# Changing a nanobody's interface with a ribonuclease P protein

The target is the ribonuclease P protein component from a Rhodothermaceae bacterium.

Target sequence: MGAAPVQRFPRSMRLKRRRLIRSLFDRSNPEVESVVTANIRILYRFVPRSATGTDAPVQVGFAPGRCRNAVQRNRLRRCMREAWRTHQYLINPKNFPSAESLILMILVRSPKHVEKLSKDIVQAMRSLSNRLNRYQEGVTSGP

Starting nanobody, numbered sequentially along its chain: QVQLVESGGGLVQPGRSLRLSCAASGYIFRVNGMAWYRQAPGKQRELVASIKLDGTTYYADSVKGRFTISRDNGKNTVYLQMNSLKPEDTAVYYCNVGSFRYWGQGTQVTVSS

The two are predicted to dock like this:
């Protein structure tokens, strides 16, 4: 915990509504965007906050992909959740439209050693953070 | 603060082409994909084409092969090139920034002899 505040991941931040989850996997949905690393994809979109059933500005779900057994799948899901929990500060909701929430799914593209998977998740979260915060840093700063 | 301005609509004969443009504010353009919808009289608005931030496109079956969506990041503009226009393409065409629920005012496209 160094000097960082307590990193919480309450139920209100968990993406559970099936309709919203399905919308993230609809290839034709123009509202869905993604960031990709070697082993991780994050699918995301903004939705009306009222559609989430909570007042949380961000909701996240985890898809560890196909695994040999439930033990491995649960271990991967825990790893993914912990990586999100400890780095969620990267996603700053202050720039979101006031009535919108960000929903996202973190997907494993290739099952890998859990340790490498955490680094890929954090890299994907940094890419997402940069995309979402770029407007605040000035868009015309050029190369 | 969000502005979407469509242009390029008009009256054309079947088989001709039109190019629609949608200018958007810089923030909206950079954090969102863009889409074109259309609404014919008495019908519901339908998705025509979309383009994501990475350039990935989607087209409705009715326009695939005839319409092309593109974006110019330097001009904060999305385009819809409409070739081989048919009478059934007659509609008001709307530009949309999906996740933020913003719509332009629409531009009329009429394909008629």
């Amino acid at each position: 915990m160094g000097a960082a505040p307590v990193q919480r991941f309450p139920r209100s931040m968990r993406l559970k509504r099936r309709r919203l989850i399905r919308s993230l996997f609809d290839r034709s949905n123009p509202e869905v965007e993604s960031v990709v690393t070697a082993n991780i994809r994050i699918l995301y979109r903004f939705v009306p906050r009222s559609a989430t059933g909570t007042d949380a500005p961000v909701q996240v779900g985890f898809a560890p992909g196909r695994c040999r057994n439930a033990v491995q799948r649960n271990r991967l899901r825990r790893c993914m959740r912990e990586a999100w929990r400890t780095h969620q500060y990267l996603i700053n909701p202050k720039n979101f439209p006031s009535a919108e929430s960000l929903i996202l799914m973190i997907l494993v593209r290739s099952p890998k050693h859990v340790e490498k998977l955490s680094k890929d998740i954090v890299q994907a979260m940094r890419s997402l953070s940069n995309r979402l915060n770029r407007y605040q840093e000035g868009v015309t700063s050029g190369p | 603060q969000v502005q979407l301005v469509e242009s390029g609509g008009g009256l054309v004969q079947p088989g001709r082409s039109l190019r629609l443009s949608c200018a958007a504010s810089g923030y909206i353009f950079r954090v969102n994909g863009m889409a074109w919808y259309r609404q014919a009289p008495g019908k519901q608005r339908e998705l025509v084409a979309s383009i994501k931030l990475d350039g990935t496109t989607y087209y409705a079956d009715s326009v695939k092969g005839r319409f092309t969506i593109s974006r110019d990041n330097g001009k904060n503009t999305v385009y819809l090139q409409m070739n081989s226009l048919k009478p059934e393409d007659t509609a008001v065409y709307y530009c949309n920034v999906g996740s933020f629920r913003y719509w332009g005012q629409g531009t009329q496209v009429t394909v008629s002899s």

All structures and binding changes here are computed predictions, not laboratory measurements.

## The three binding loops

If the Tyr27Leu, Tyr58Thr and Gly98Leu variant were made, would it lose grip on the target? Yes, its predicted grip loosens. In the parent, Tyr27 in the CDR1 loop rests on target Tyr135, Tyr58 in CDR2 lies against target Ser28, and Gly98 in CDR3 grazes target Glu31. Removing two rings may cost packing, but the variant cannot be placed reliably. The parent stays.

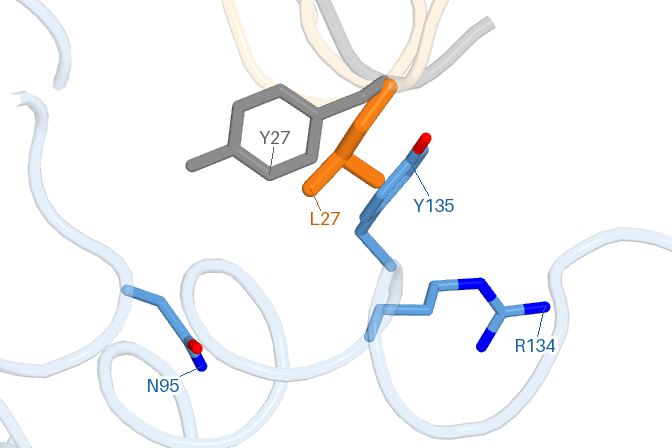
Tyr27Leu is overlaid on the parent's pose near target Arg134 and Tyr135, with the old side chain gray, the new orange and target residues blue. The close-ups each come from a single predicted structure, whose polar contacts are dashed; the description keeps to bonds found in a majority of the models.

Tighter or looser binding after Gly33Asn, Lys52Tyr and Gly98His? Much looser, in prediction, so the parent remains. Its Gly33 backbone hydrogen-bonds to target Glu33, and its Lys52 to the backbone of target Val32. Bulkier residues might disrupt this close approach, though the new contacts are uncertain.

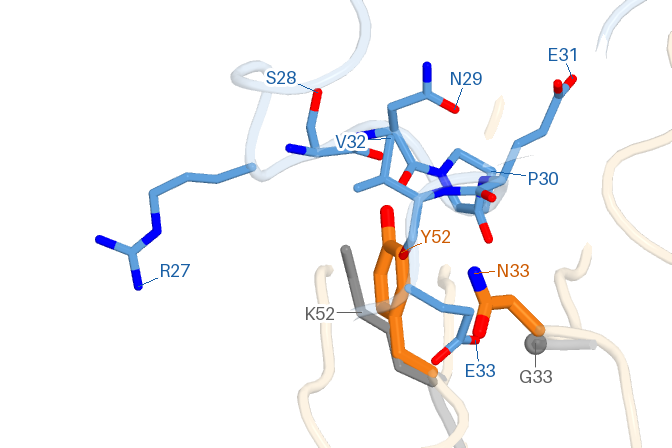
Lys52Tyr and Gly33Asn are overlaid near target Val32 and Glu33.

Do Tyr27Lys and Ala35Arg make this a better binder? No, a far worse one is predicted, and both are dropped. Long, charged chains replace CDR1 residues that pack against target Tyr135 and Pro30, respectively. Arginine may fit poorly beside the proline ring, but no dependable structure emerges to confirm this.

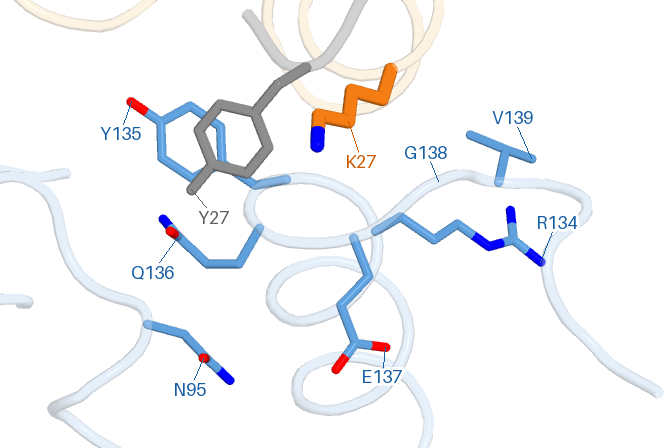
Tyr27Lys appears near target Arg134, Tyr135 and Glu137.

How is binding affected by Val31Met, Asn32His and Ser99Pro? Positively, by prediction, and this variant becomes the parent. Val31 only brushes target Arg131, whereas Met31 packs against it and target Arg134, plausibly because methionine reaches farther along the helix. Position 32 trades a glancing contact with target Glu33 for others with Arg131 and Tyr135. Pro99, like the serine, touches the target lightly, but may stiffen CDR3.

The binder also shifts: Phe100 takes over from Tyr27 on target Tyr135, Val2 gains target Val139, and Leu53 eases off target Glu33. No single replacement can be credited.

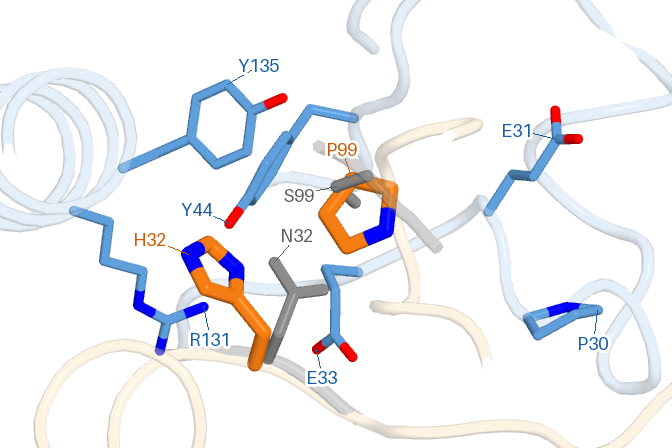
Ser99Pro and Asn32His appear near target Glu33, Arg131 and Tyr135, with the old binder laid onto the new pose.

## Around the target's strands and helix

Relative to the parent, would Ser50Ala and Phe100Arg be expected to raise or lower binding? Lower it sharply, most likely, so neither is kept. Ser50 sits against target Pro30, while Phe100 nestles among target Phe46, Pro97 and Tyr135. That largely nonpolar patch probably suits a ring better than a charge, although the variant's placement is unresolved.

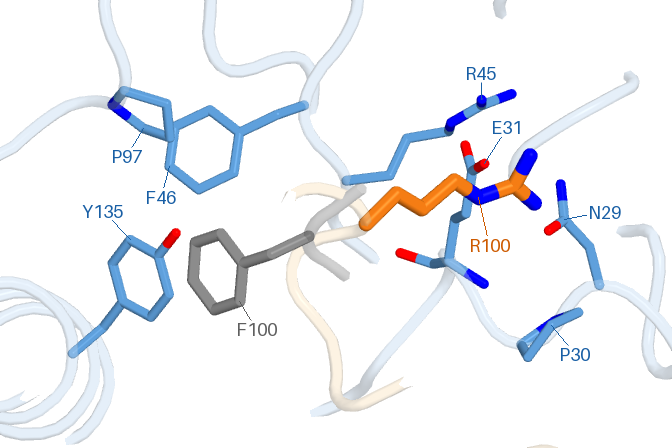
Phe100Arg is overlaid near target Phe46, Pro97 and Tyr135.

Would a variant with Leu53Ile and Arg101Ser lose grip? Yes, its modelled grip loosens greatly, and the parent stands. Leu53 only skims target Glu33 and Arg131, but Arg101 forms salt bridges with target Glu31 and Glu100 and a hydrogen bond to the target's Phe46 backbone. Short, neutral serine cannot form those bridges, a plausible cost that the uncertain structure cannot confirm.

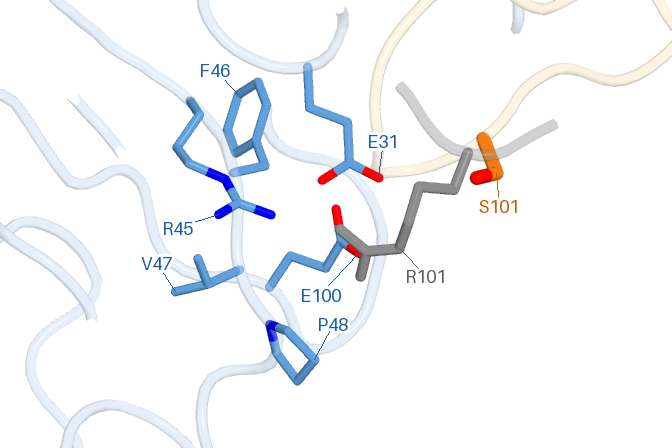
Arg101Ser is overlaid near target Glu31, Phe46 and Glu100.

Tighter or looser after Tyr27Trp, Tyr58Lys and Pro99Thr? Far looser, as computed, and all are discarded. The parent's Tyr27 now packs against target Arg134 and Gly138, Tyr58 meets target Ser28, and Pro99 brushes target Pro30 and Phe46, among others. A larger ring, a new charge or a more flexible CDR3 could each hurt, and no reliable contacts distinguish them.

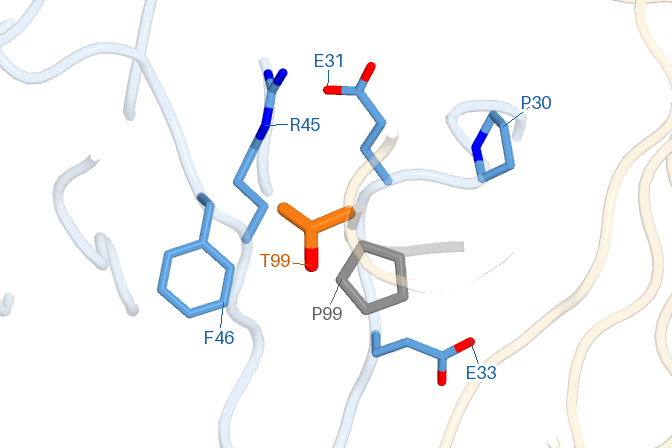
Pro99Thr is overlaid near target Pro30, Glu31 and Phe46.

Do Tyr27Phe and Gly33Leu make a better binder? No, the prediction is much worse, with no trustworthy placement, so the parent stays. Position 27 loses only a hydroxyl beside the target helix, while position 33 gains a whole side chain near target Glu33. Crowding there seems the likelier explanation.

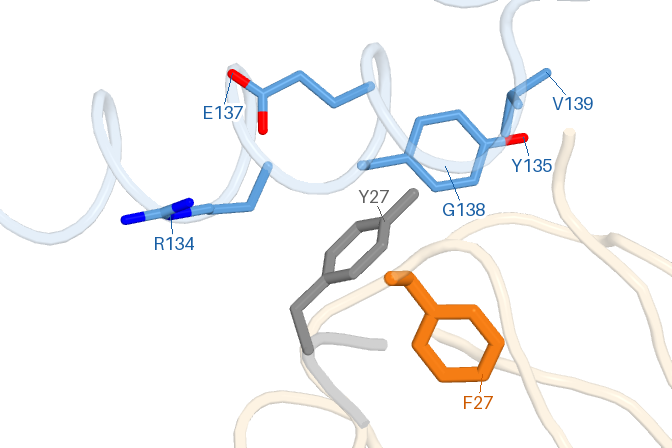
Tyr27Phe is overlaid near target Arg134 and Gly138.

## The target's Arg27 to Glu33 stretch

How is binding affected by Leu53Ile and Gly98His? Predicted binding improves, and both are carried forward. Light contacts become firmer as the binder shifts. Ile53 packs against target Glu33 and Arg131, and its backbone hydrogen-bonds to that glutamate. His98 covers target Pro30 and Glu31 and bonds to the proline's backbone, perhaps filling space that glycine leaves empty. Meanwhile, binder Ala35 and Tyr37 leave that proline, and Pro99 replaces Phe100 on target Phe46.

Both replacements also occur in earlier losing variants, so a poor combination does not rule out each of its members.

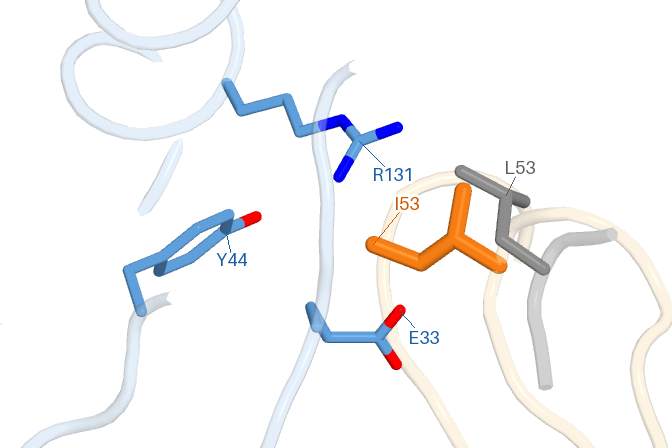
Leu53Ile appears with target Glu33, Tyr44 and Arg131.

Would Gly26Leu, Lys52Leu and Tyr58Thr be expected to raise or lower binding? Lower it greatly, leaving the parent in place. Gly26 grazes target Gly138 and Val139, and Tyr58 rests on target Ser28. Lys52 hydrogen-bonds to the backbones of target Asn29 and Val32. Leucine's side chain cannot donate such bonds, which may help explain why no convincing complex emerges.

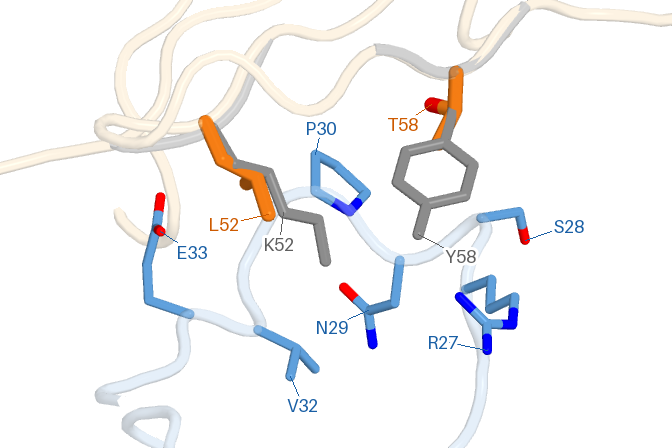
Lys52Leu and Tyr58Thr are overlaid near target Ser28, Asn29 and Val32.

If the Gly33Lys and Arg101Lys variant were made, would it lose grip? Yes, a large loss is predicted, so it is set aside. In the parent, Gly33's backbone bonds to target Glu33, and Arg101 bridges target Glu31 and Glu100. The new contacts are unknown, but lysine may crowd position 33 despite its complementary charge, and at 101 it lacks arginine's broad hydrogen-bonding head.

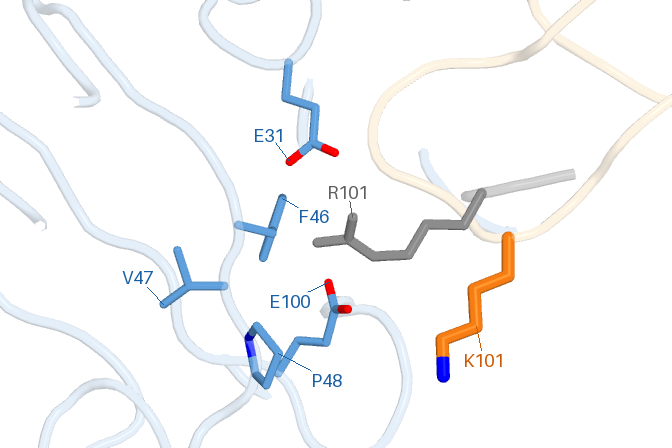
Arg101Lys is overlaid near target Glu31 and Glu100.

## From the helix end to the target's loop

Tighter or looser binding after Tyr27Val, Arg30Ser and Tyr58Asn? Tighter, in prediction, giving a new parent. Tyr27 by now only skims target Glu137 and Val139, whereas Val27 makes a backbone-to-backbone hydrogen bond with target Gly138. Ser30 has no steady contact, but removes a positive charge near target Arg134, probably easing repulsion. Asn58 keeps the packing on target Ser28 and adds a bond to its backbone.

Elsewhere, Lys52 gains a bond to the target's Arg27 backbone, while Gly33 loses its bond to target Glu33 and His98 its packing on target Glu31.

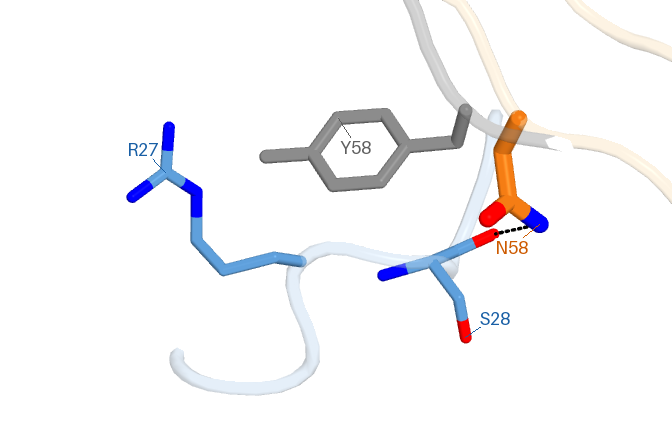
Tyr58Asn appears with target Arg27 and Ser28.

Do Ile28Thr, Asn58Tyr and His98Tyr make a better binder? No, a worse one, as modelled, and the parent is retained. Ile28 packs against target Arg134 and Glu137, but the smaller threonine keeps only the arginine. Tyr58 gives up the hydrogen bond to target Ser28, and Lys52 loses its bond to target Arg27. These losses apparently outweigh Tyr98's added packing on target Glu31.

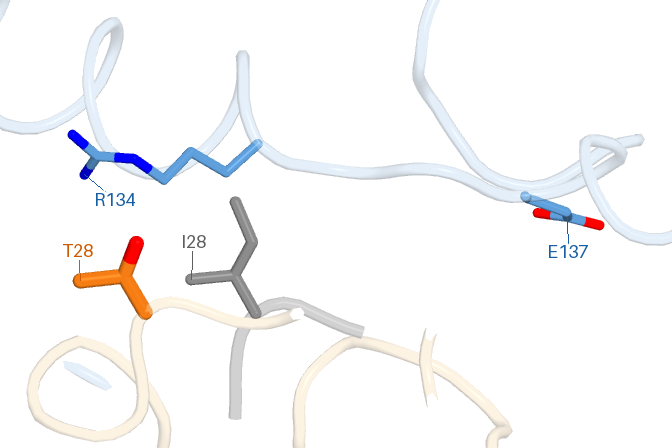
Ile28Thr appears with target Arg134 and Glu137.

How is binding affected by Phe29Leu and Met34Val? It isn't, really, according to the prediction, so the parent stays. Neither CDR1 position contacts the target steadily, before or after. Indirect changes seem to cancel: Ala35 and His98 gain packing on target Pro30 and Glu31, while Ile28 leaves target Arg134 and Asn58 loses its hydrogen bond.

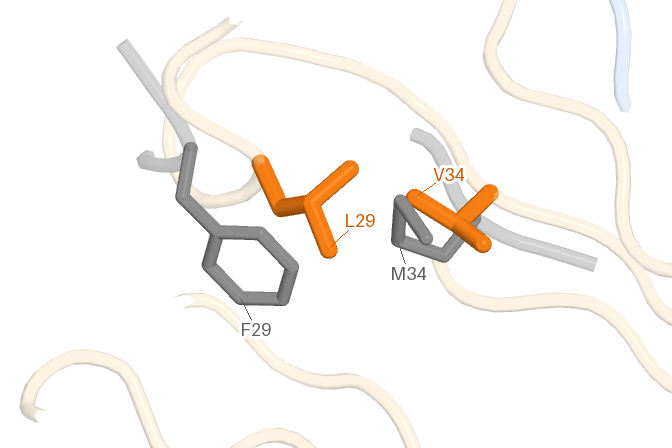
Phe29Leu and Met34Val have no target residue close enough to draw.

## Target Pro30 and the nearby glutamates

Relative to the parent, would Ser50Leu and His98Trp be expected to raise or lower binding? Lower it steeply, and neither is kept. Both parent residues pack against target Pro30. Leu50 merely grazes it, and Trp98 sits on target Glu31 instead. The binder shifts, gaining CDR1 contacts at the helix end but losing Lys52's bonds to target Arg27 and Asn29. Together, the larger side chains probably overfill the space around the proline.

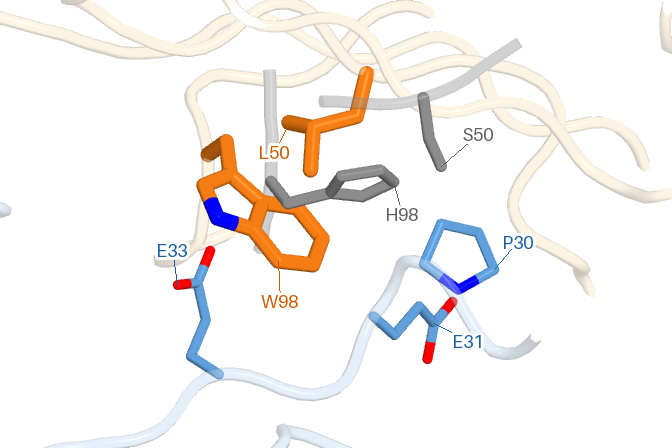
His98Trp and Ser50Leu appear with target Pro30, Glu31 and Glu33.

Would a variant with Thr56Ser and Arg101Asn lose grip? Yes, its computed grip loosens, so the parent remains. Position 56 in CDR2 has no steady contact either way, while Asn101 forfeits the salt bridges to target Glu31 and Glu100. The missing charge pairing is the likely cause.

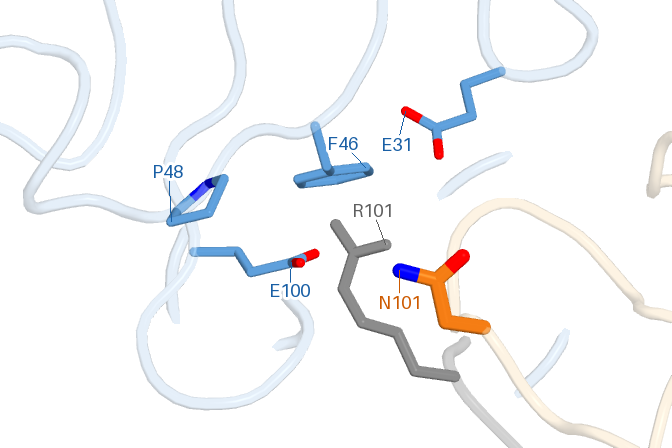
Arg101Asn appears near target Glu31 and Glu100.

Tighter or looser after Met31Asp, His32Val and Gly33Arg? Far looser, by prediction, and the variant is rejected. Met31 lies along target Arg131 and Arg134, His32 rests on target Tyr135, and Gly33 brushes target Glu33. The new charges look complementary, yet no reliable complex results. Lost packing or crowding may outweigh the attraction.

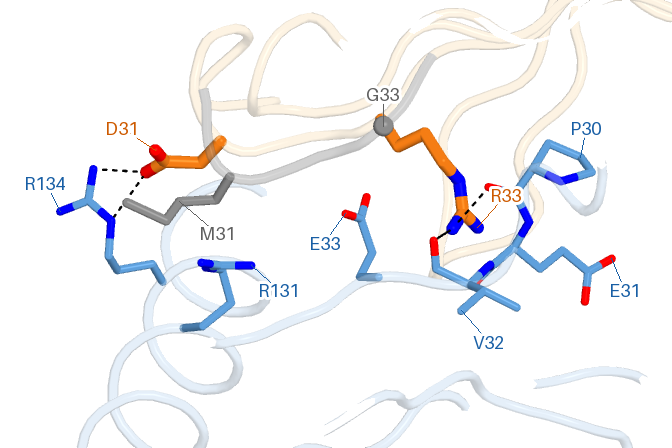
Gly33Arg and Met31Asp appear near target Glu33, Arg131 and Arg134.

## The whole interface

The best design carries Tyr27Val, Arg30Ser, Val31Met, Asn32His, Leu53Ile, Tyr58Asn, Gly98His and Ser99Pro. Its predicted binding is far better than the starting nanobody's, with moderate confidence in the interface.

Final sequence: QVQLVESGGGLVQPGRSLRLSCAASGVIFSMHGMAWYRQAPGKQRELVASIKIDGTTNYADSVKGRFTISRDNGKNTVYLQMNSLKPEDTAVYYCNVHPFRYWGQGTQVTVSS

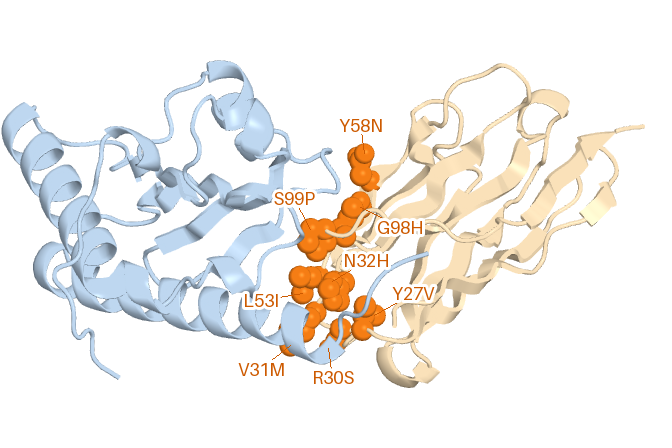
The final complex shows the target in pale blue, the binder in pale orange and the changed side chains as orange spheres.

Along the target's Arg27 to Glu33 stretch, the predictions favor side chains that hydrogen-bond to backbone, namely binder Lys52 and Asn58. Leu47, a small Ser50 and His98 surround target Pro30, and Arg101 pairs with target Glu31 and Glu100. Along the target helix, they favor nonpolar packing from binder Ile28, Met31 and Ile53, plus a backbone bond from Val27. The rings of binder His32, Pro99 and Phe100 together cover target Phe46, Pro97 and Tyr135.

The predictions argue against enlarging binder Gly33, replacing Lys52 or Arg101, adding bulk at both 50 and 98, or placing positive charge at 30 or 100. Because every variant combines replacements, these preferences remain inferences.